Target, the head-tail adaptor protein from Burkholderiales: MRLYGTSKLAKFAEAHPSSRGPLATWQLEVEEATWSGPDAVRARYLTAVVEPIRVVFNIKDLYKIDVTTRFERGVLLVENVWAVTLAPALRRSANSAAMGSRA

Starting design, an 81-residue minibinder: MKLTEEQLEKMKELIRDFDKEVKENPESFDEAAEKLRKKLAVILGDEELAEDLVFFLAAAVARSGLDKALDIIEDFYEENQ

Folding the sequences together gives this model.
Amino acid sequence: MRLYGTSKLAKFAEAHPSSRGPLATWQLEVEEATWSGPDAVRARYLTAVVEPIRVVFNIKDLYKIDVTTRFERGVLLVENVWAVTLAPALRRSANSAAMGSRA
Amino acid sequence: MKLTEEQLEKMKELIRDFDKEVKENPESFDEAAEKLRKKLAVILGDEELAEDLVFFLAAAVARSGLDKALDIIEDFYEENQ
């Protein structure tokens, strides 16, 4: 896929050095991917929130990447990147994908 | 391709005009987006790039508003230096 908005990744990684590795890995995976539609993203990224023209990726339960997608042209745009702020119980557990908010 | 500050300011003006047009006349959204794409293609000298950019800008205006679309234009300028 072709990825736009990479300056947002670079700026976030500079502000959050621990994110550099995980974000770089994600970017390479997306750039090498050949996703034909939302279902291909869901199959690869089980924790992602997937909509027809939008995906929110979950990176190690630490970071979120919000993208706009156009699968028919093989393009994505990074719209936002942020660090996850969770109650400690949610961060440790979520026991197998369940999100039990204690906040 | 290297974008100039003049091209950046022209693209910002175009997206402000697009936002105003679709707010005043929402049923014209698709027509307004096609006019924007044609003008972007002239500025950029690249039809395929204009096709991708107009999709992201129009989606941003519809979903998030003008400030997000301007942010996309600024990121695009920075990434094409």

The site centred on target strands carrying Y4, I53, T68, V75 and L77. Around them lay positive side chains (R2, K8, K11, R54, R70, R73), the acidic E79, and a helix start at G5, T6 and S7. The binder met this surface with helix 3, including positions 48 to 63, and helix 4, including positions 68 to 79. Both chains had an E79.

All structures were computer models, and binding effects were predicted from them rather than measured. Each trial was built on the reference, the best design so far, beginning with the starting design.

## Trial 1: positions 68 and 79

The mutations were K to M at position 68 and E to A at position 79. K68 had hydrogen-bonded to the backbone of target E79, and binder E79 to the backbone of target G5, T6 and S7 and the S7 side chain. The modelled interaction became much weaker. M68 rested against target E79, while A79 had no lasting contact. Lost hydrogen bonds at either position could explain this.

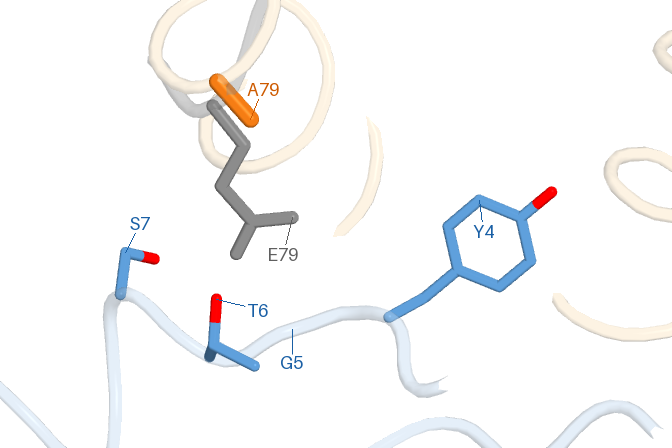
E to A at position 79 near target G5, T6 and S7, with the old side chain gray, the new one orange and target residues blue. These views use one predicted model apiece and draw its polar contacts as dashes; only those that persist from model to model count as bonds in the text.

## Trial 2: positions 78 and 79

E to L at position 78 replaced a salt-bridge partner of target K11, and E to D at position 79 shortened the acid at the target's helix start. Predicted binding was much weaker. L78 only grazed K11, and D79 held S7 but not G5 or T6. Aspartate probably lacked the reach, though the lost salt bridge may also have mattered.

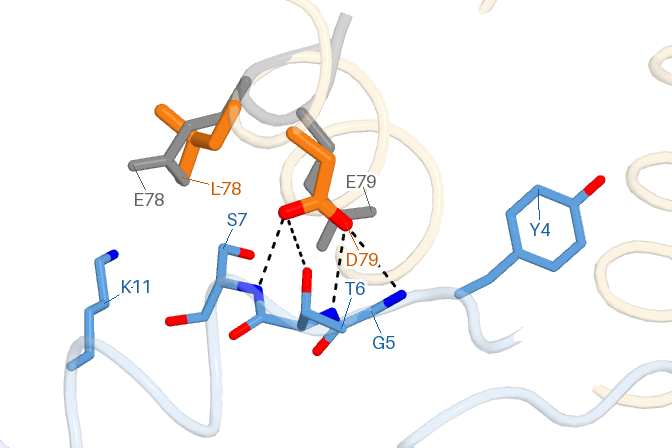
E to D at position 79 and E to L at position 78, near target G5, T6, S7 and K11.

## Trial 3: positions 56 and 79

This trial combined F to Y at position 56 with E to Q at position 79. F56 had nestled among target Y4, T68, V75, L76 and L77, and binder E79 had held the helix start. The variant was predicted to bind much more weakly. It could not be placed reliably, so its contacts were unknown. Burying a hydroxyl or neutralising the acid could each have been costly.

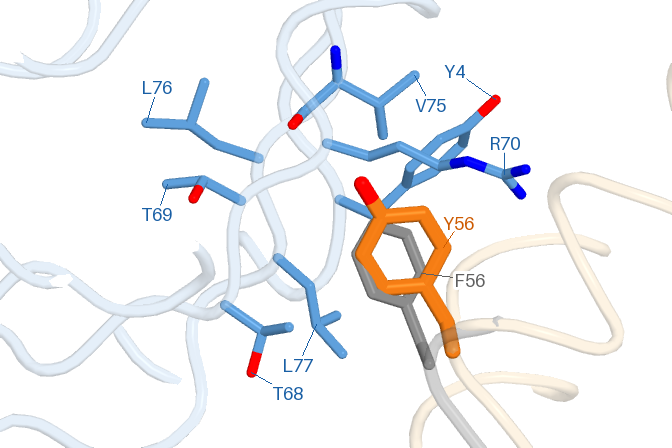
F to Y at position 56, among target Y4, T68, V75 and L77.

## Trial 4: positions 51 and 75

E to M at position 51 and D to Q at position 75 replaced acids paired with target R70 and K8, respectively. The modelled interaction weakened sharply. M51 made a backbone hydrogen bond with R70 and lay against target R73, while Q75 hydrogen-bonded to K8. These neutral contacts apparently could not replace the salt bridges.

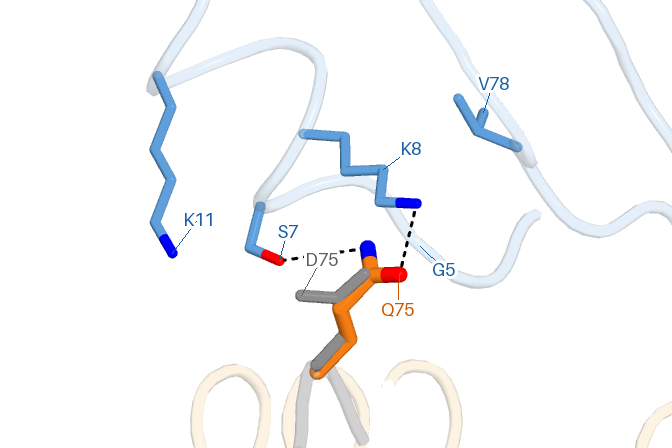
D to Q at position 75, near target S7, K8 and K11.

## Trial 5: position 75

The only mutation was D to N at position 75, where aspartate had formed a salt bridge with target K8. Predicted binding weakened. N75 still lay against K8, without the bridge. Since the two side chains are similar in size, charge was the likely difference.

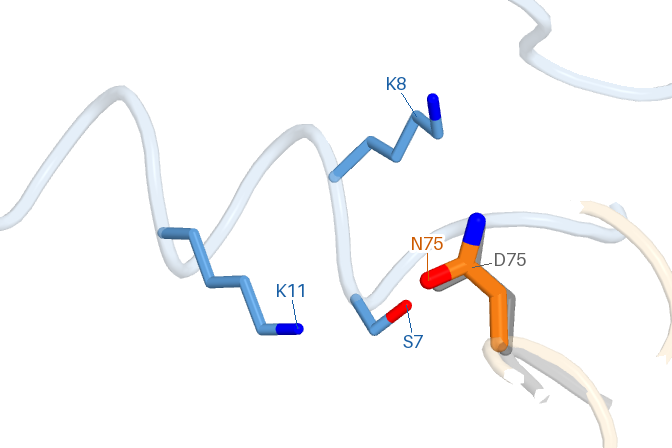
D to N at position 75, near target S7, K8 and K11.

## Trial 6: positions 49 and 71

L to I at position 49 altered a contact with target Y4, and D to E at position 71 lengthened an acid paired with target K8. The modelled interaction got stronger, and this design became the reference. I49 hardly reached Y4, but E71 kept the salt bridge and now also packed against K8. Binder F76 met Y4, and binder E48 gained a backbone hydrogen bond with target R73. Glutamate's reach may have helped, although neither mutation was tested alone.

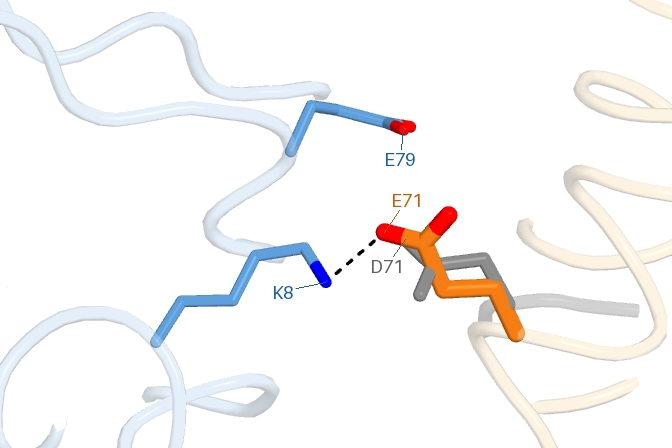
D to E at position 71, near target K8 and E79.

## Trial 7: positions 51 and 68

E to R at position 51 reversed a charge paired with target R70. K to S at position 68 shortened a residue that by now formed a salt bridge with target E79. The design was predicted to bind far more weakly. R51 sat beside the equally positive target R73, and S68 made no persistent contact. Repulsion and lost charge pairs probably both contributed.

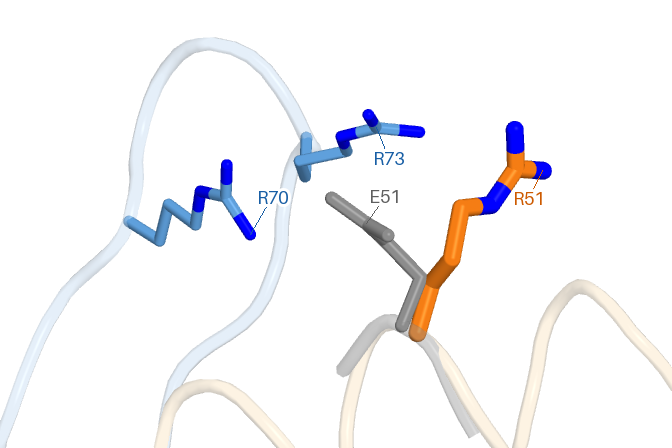
E to R at position 51, near target R70 and R73.

## Trial 8: position 75

D to N at position 75 was repeated on the newer reference, where D75 still paired with target K8. This time the modelled interaction became much weaker. N75 merely brushed target S7, K8 and K11, again suggesting that this lysine-rich patch favored a negative charge.

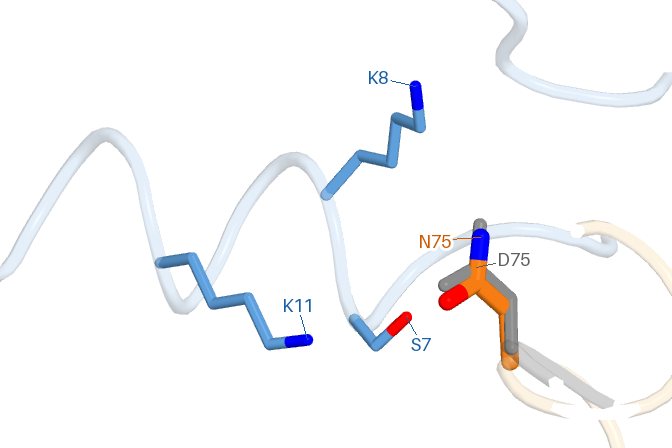
D to N at position 75, beside target S7, K8 and K11.

## Trial 9: positions 54 and 68

The mutations were V to A at position 54, which had no regular target contact, and K to R at position 68, which had engaged target E79. The variant was predicted to bind more tightly and became the reference. A54 stayed off the interface. R68 kept the salt bridge, and its hydrogen bond went to the backbone of target V78 instead of E79. Arginine's broader charged group may have fitted better, though an indirect effect of A54 remained possible. The gain came despite lost salt bridges from binder D52 to target R2 and binder D75 to target K8.

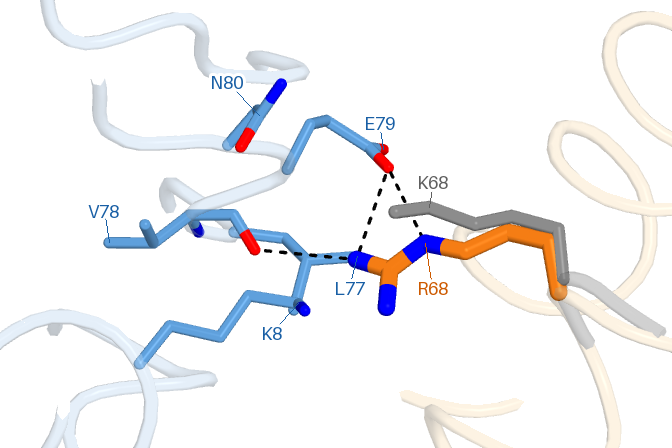
K to R at position 68, near target K8, V78 and E79.

## Trial 10: position 68

R to E at position 68 reversed the charge of the residue holding target V78 and E79. The modelled interaction got weaker. E68 lost those bonds and placed its acid near target E79. Repulsion and lost bonds likely outweighed a restored salt bridge between binder D75 and target K8.

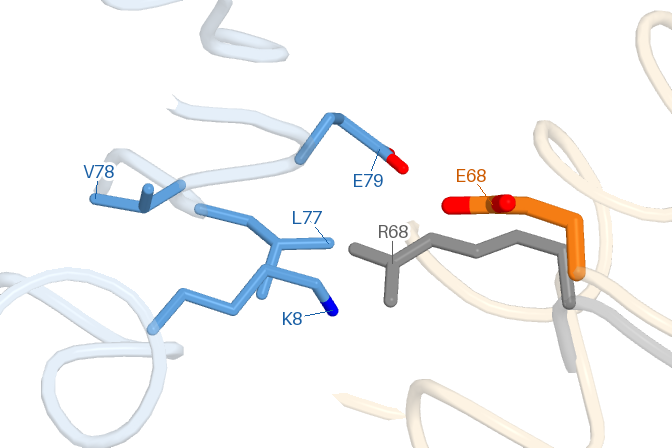
R to E at position 68, near target K8, V78 and E79.

## Trial 11: positions 55 and 79

F to W at position 55 enlarged a ring lying against target R70, and E to Q at position 79 neutralised the acid at the helix start. Predicted binding became far weaker. W55 touched target T68 and R70, while Q79 hydrogen-bonded to target L3, G5 and T6, leaving S7. A helix start exposes backbone NH groups that suit a carboxylate, so glutamine was a plausible cause, though tryptophan could not be excluded.

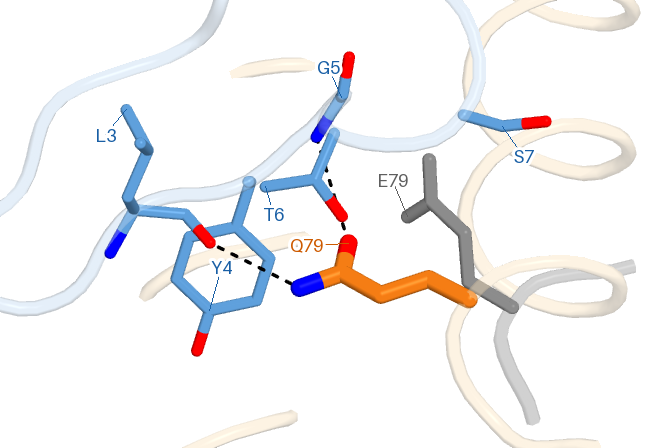
E to Q at position 79, near target L3, G5, T6 and S7.

## Trial 12: position 48

E to D at position 48 shortened a residue joined to target R73 by a salt bridge and a backbone hydrogen bond. Predicted binding was essentially unchanged, and the reference kept E48. D48 made both contacts, so either length seemed to serve.

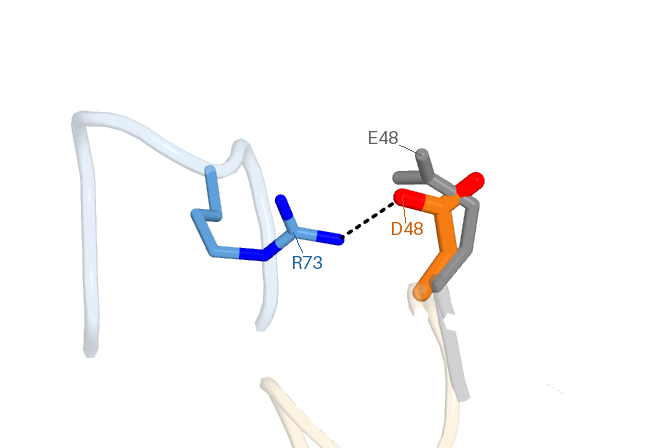
E to D at position 48, beside target R73.

## Trial 13: positions 71 and 79

E to D at position 71 shortened a partner of target K8, and E to I at position 79 put a hydrophobic residue at the helix start. A much weaker modelled interaction followed. Neither new residue kept a stable contact. Isoleucine's side chain cannot hydrogen-bond, which probably compounded the lost K8 salt bridge.

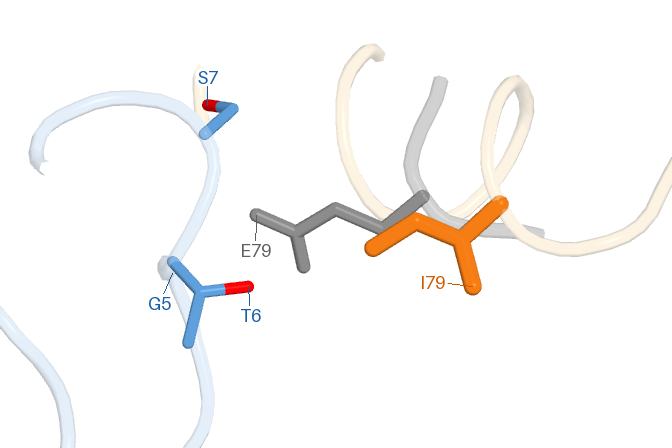
E to I at position 79, near target G5, T6 and S7.

## Trial 14: positions 49 and 72

I to L at position 49 came with I to V at position 72. I49 had skimmed target R2 and Y4, and I72 had rested on target L77. The design was predicted to bind more weakly. L49 packed against Y4 and V72 still met L77, so the contacts offered no clear explanation.

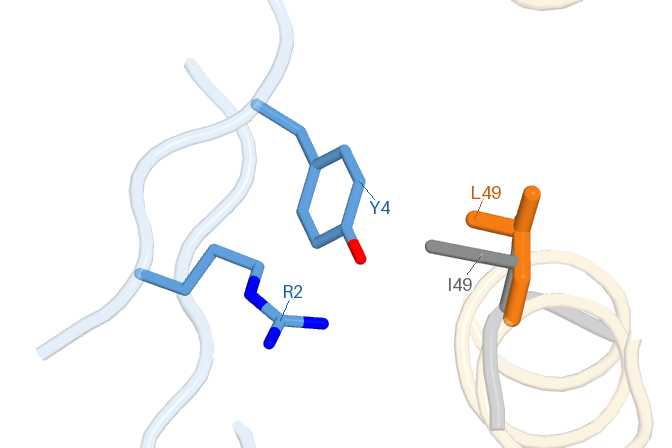
I to L at position 49, near target R2 and Y4.

## Trial 15: positions 55 and 76

F to G at position 55 and F to Y at position 76 changed rings lying against target R70 and Y4, respectively. The modelled interaction weakened. Y76 kept its contact, but G55 scarcely reached R70, and binder E51 lost its salt bridge to that arginine. The missing ring or glycine's poor helix propensity may have been responsible, though the mutations were not separated.

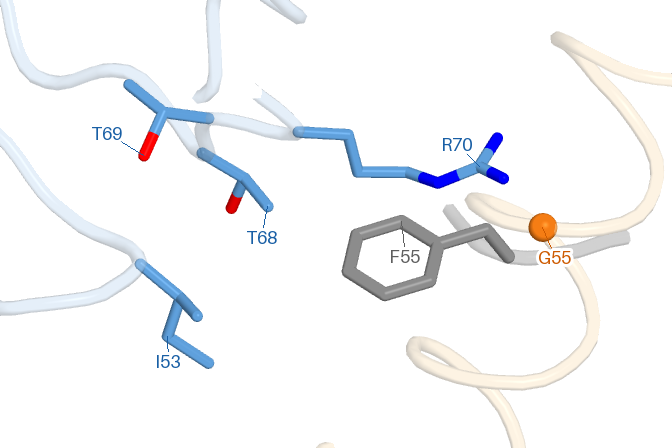
F to G at position 55, near target I53, T68 and R70.

## Trial 16: positions 68 and 71

R to V at position 68 and E to M at position 71 replaced the salt-bridge partners of target E79 and K8. Predicted binding fell off steeply. V68 touched target E79 without polar bonds, and M71 only grazed K8. Hydrophobic side chains seemed a poor match for this charged edge.

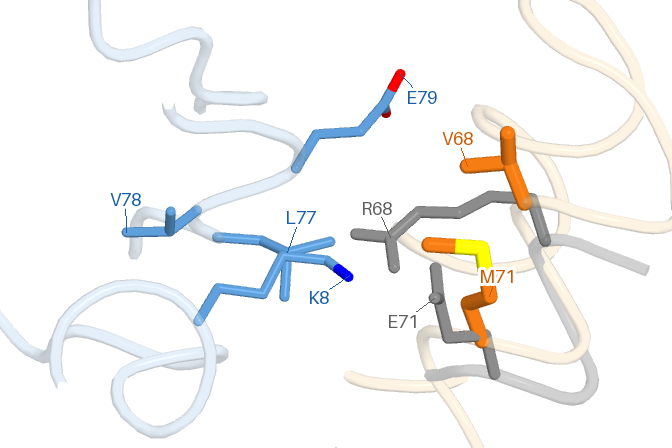
R to V at position 68 and E to M at position 71, near target K8, V78 and E79.

## Trial 17: positions 76 and 79

F to H at position 76 changed a ring resting on target Y4, and E to R at position 79 reversed the charge at the helix start. The modelled interaction got far weaker. H76 lost contact, R79 only brushed target L3 and Y4, and binder D52 also let go of Y4. Poorer packing around Y4 and a mismatched charge were both plausible causes.

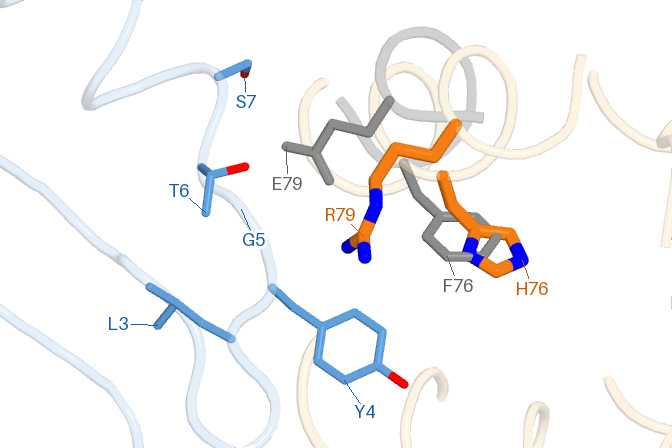
E to R at position 79 and F to H at position 76, near target Y4, G5, T6 and S7.

## Trial 18: position 59

A to V at position 59 enlarged a helix 3 residue with no consistent target contact. The design was predicted to bind more tightly and became the reference. V59 reached target I53 while other contacts held, suggesting that it filled a small hydrophobic gap.

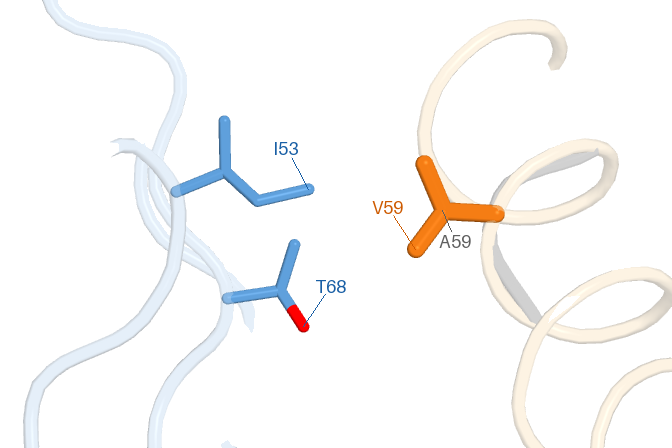
A to V at position 59, near target I53 and T68.

## What the predictions favored

The best design came from trial 18 and was predicted to bind much more tightly than the start. It carried I49, A54, V59, R68 and E71.

Final sequence: MKLTEEQLEKMKELIRDFDKEVKENPESFDEAAEKLRKKLAVILGDEEIAEDLAFFLAVAVARSGLDRALEIIEDFYEENQ

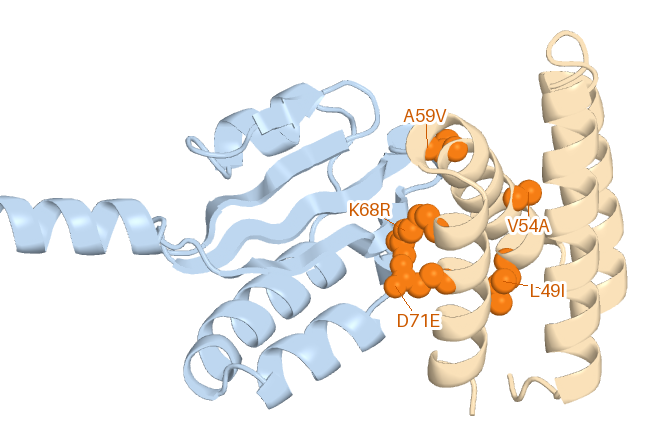
The final complex, with the target pale blue, the binder pale orange and side chains differing from the start as orange spheres.

The predictions favored a hydrophobic centre: binder F56 among target Y4, T68, V75, L76 and L77, flanked by F55 on target R70, V59 on target I53, I72 on target L77 and F76 on target Y4. Around it they favored complementary charges, with binder acids at 48, 51 and 52 facing target R70 and R73, acids at 71, 75 and 78 near target K8 and K11, and arginine at 68 facing target E79. Position 48 accepted either acid.

Binder E79 appeared best kept for the target's helix start. Every variant replacing it was predicted to bind much more weakly, although each carried a second mutation. Single mutations argued against asparagine at 75 and glutamate at 68. With less certainty, paired mutations argued against losing the acid at 51 or 71, removing the ring at 55, or adding a hydroxyl at 56.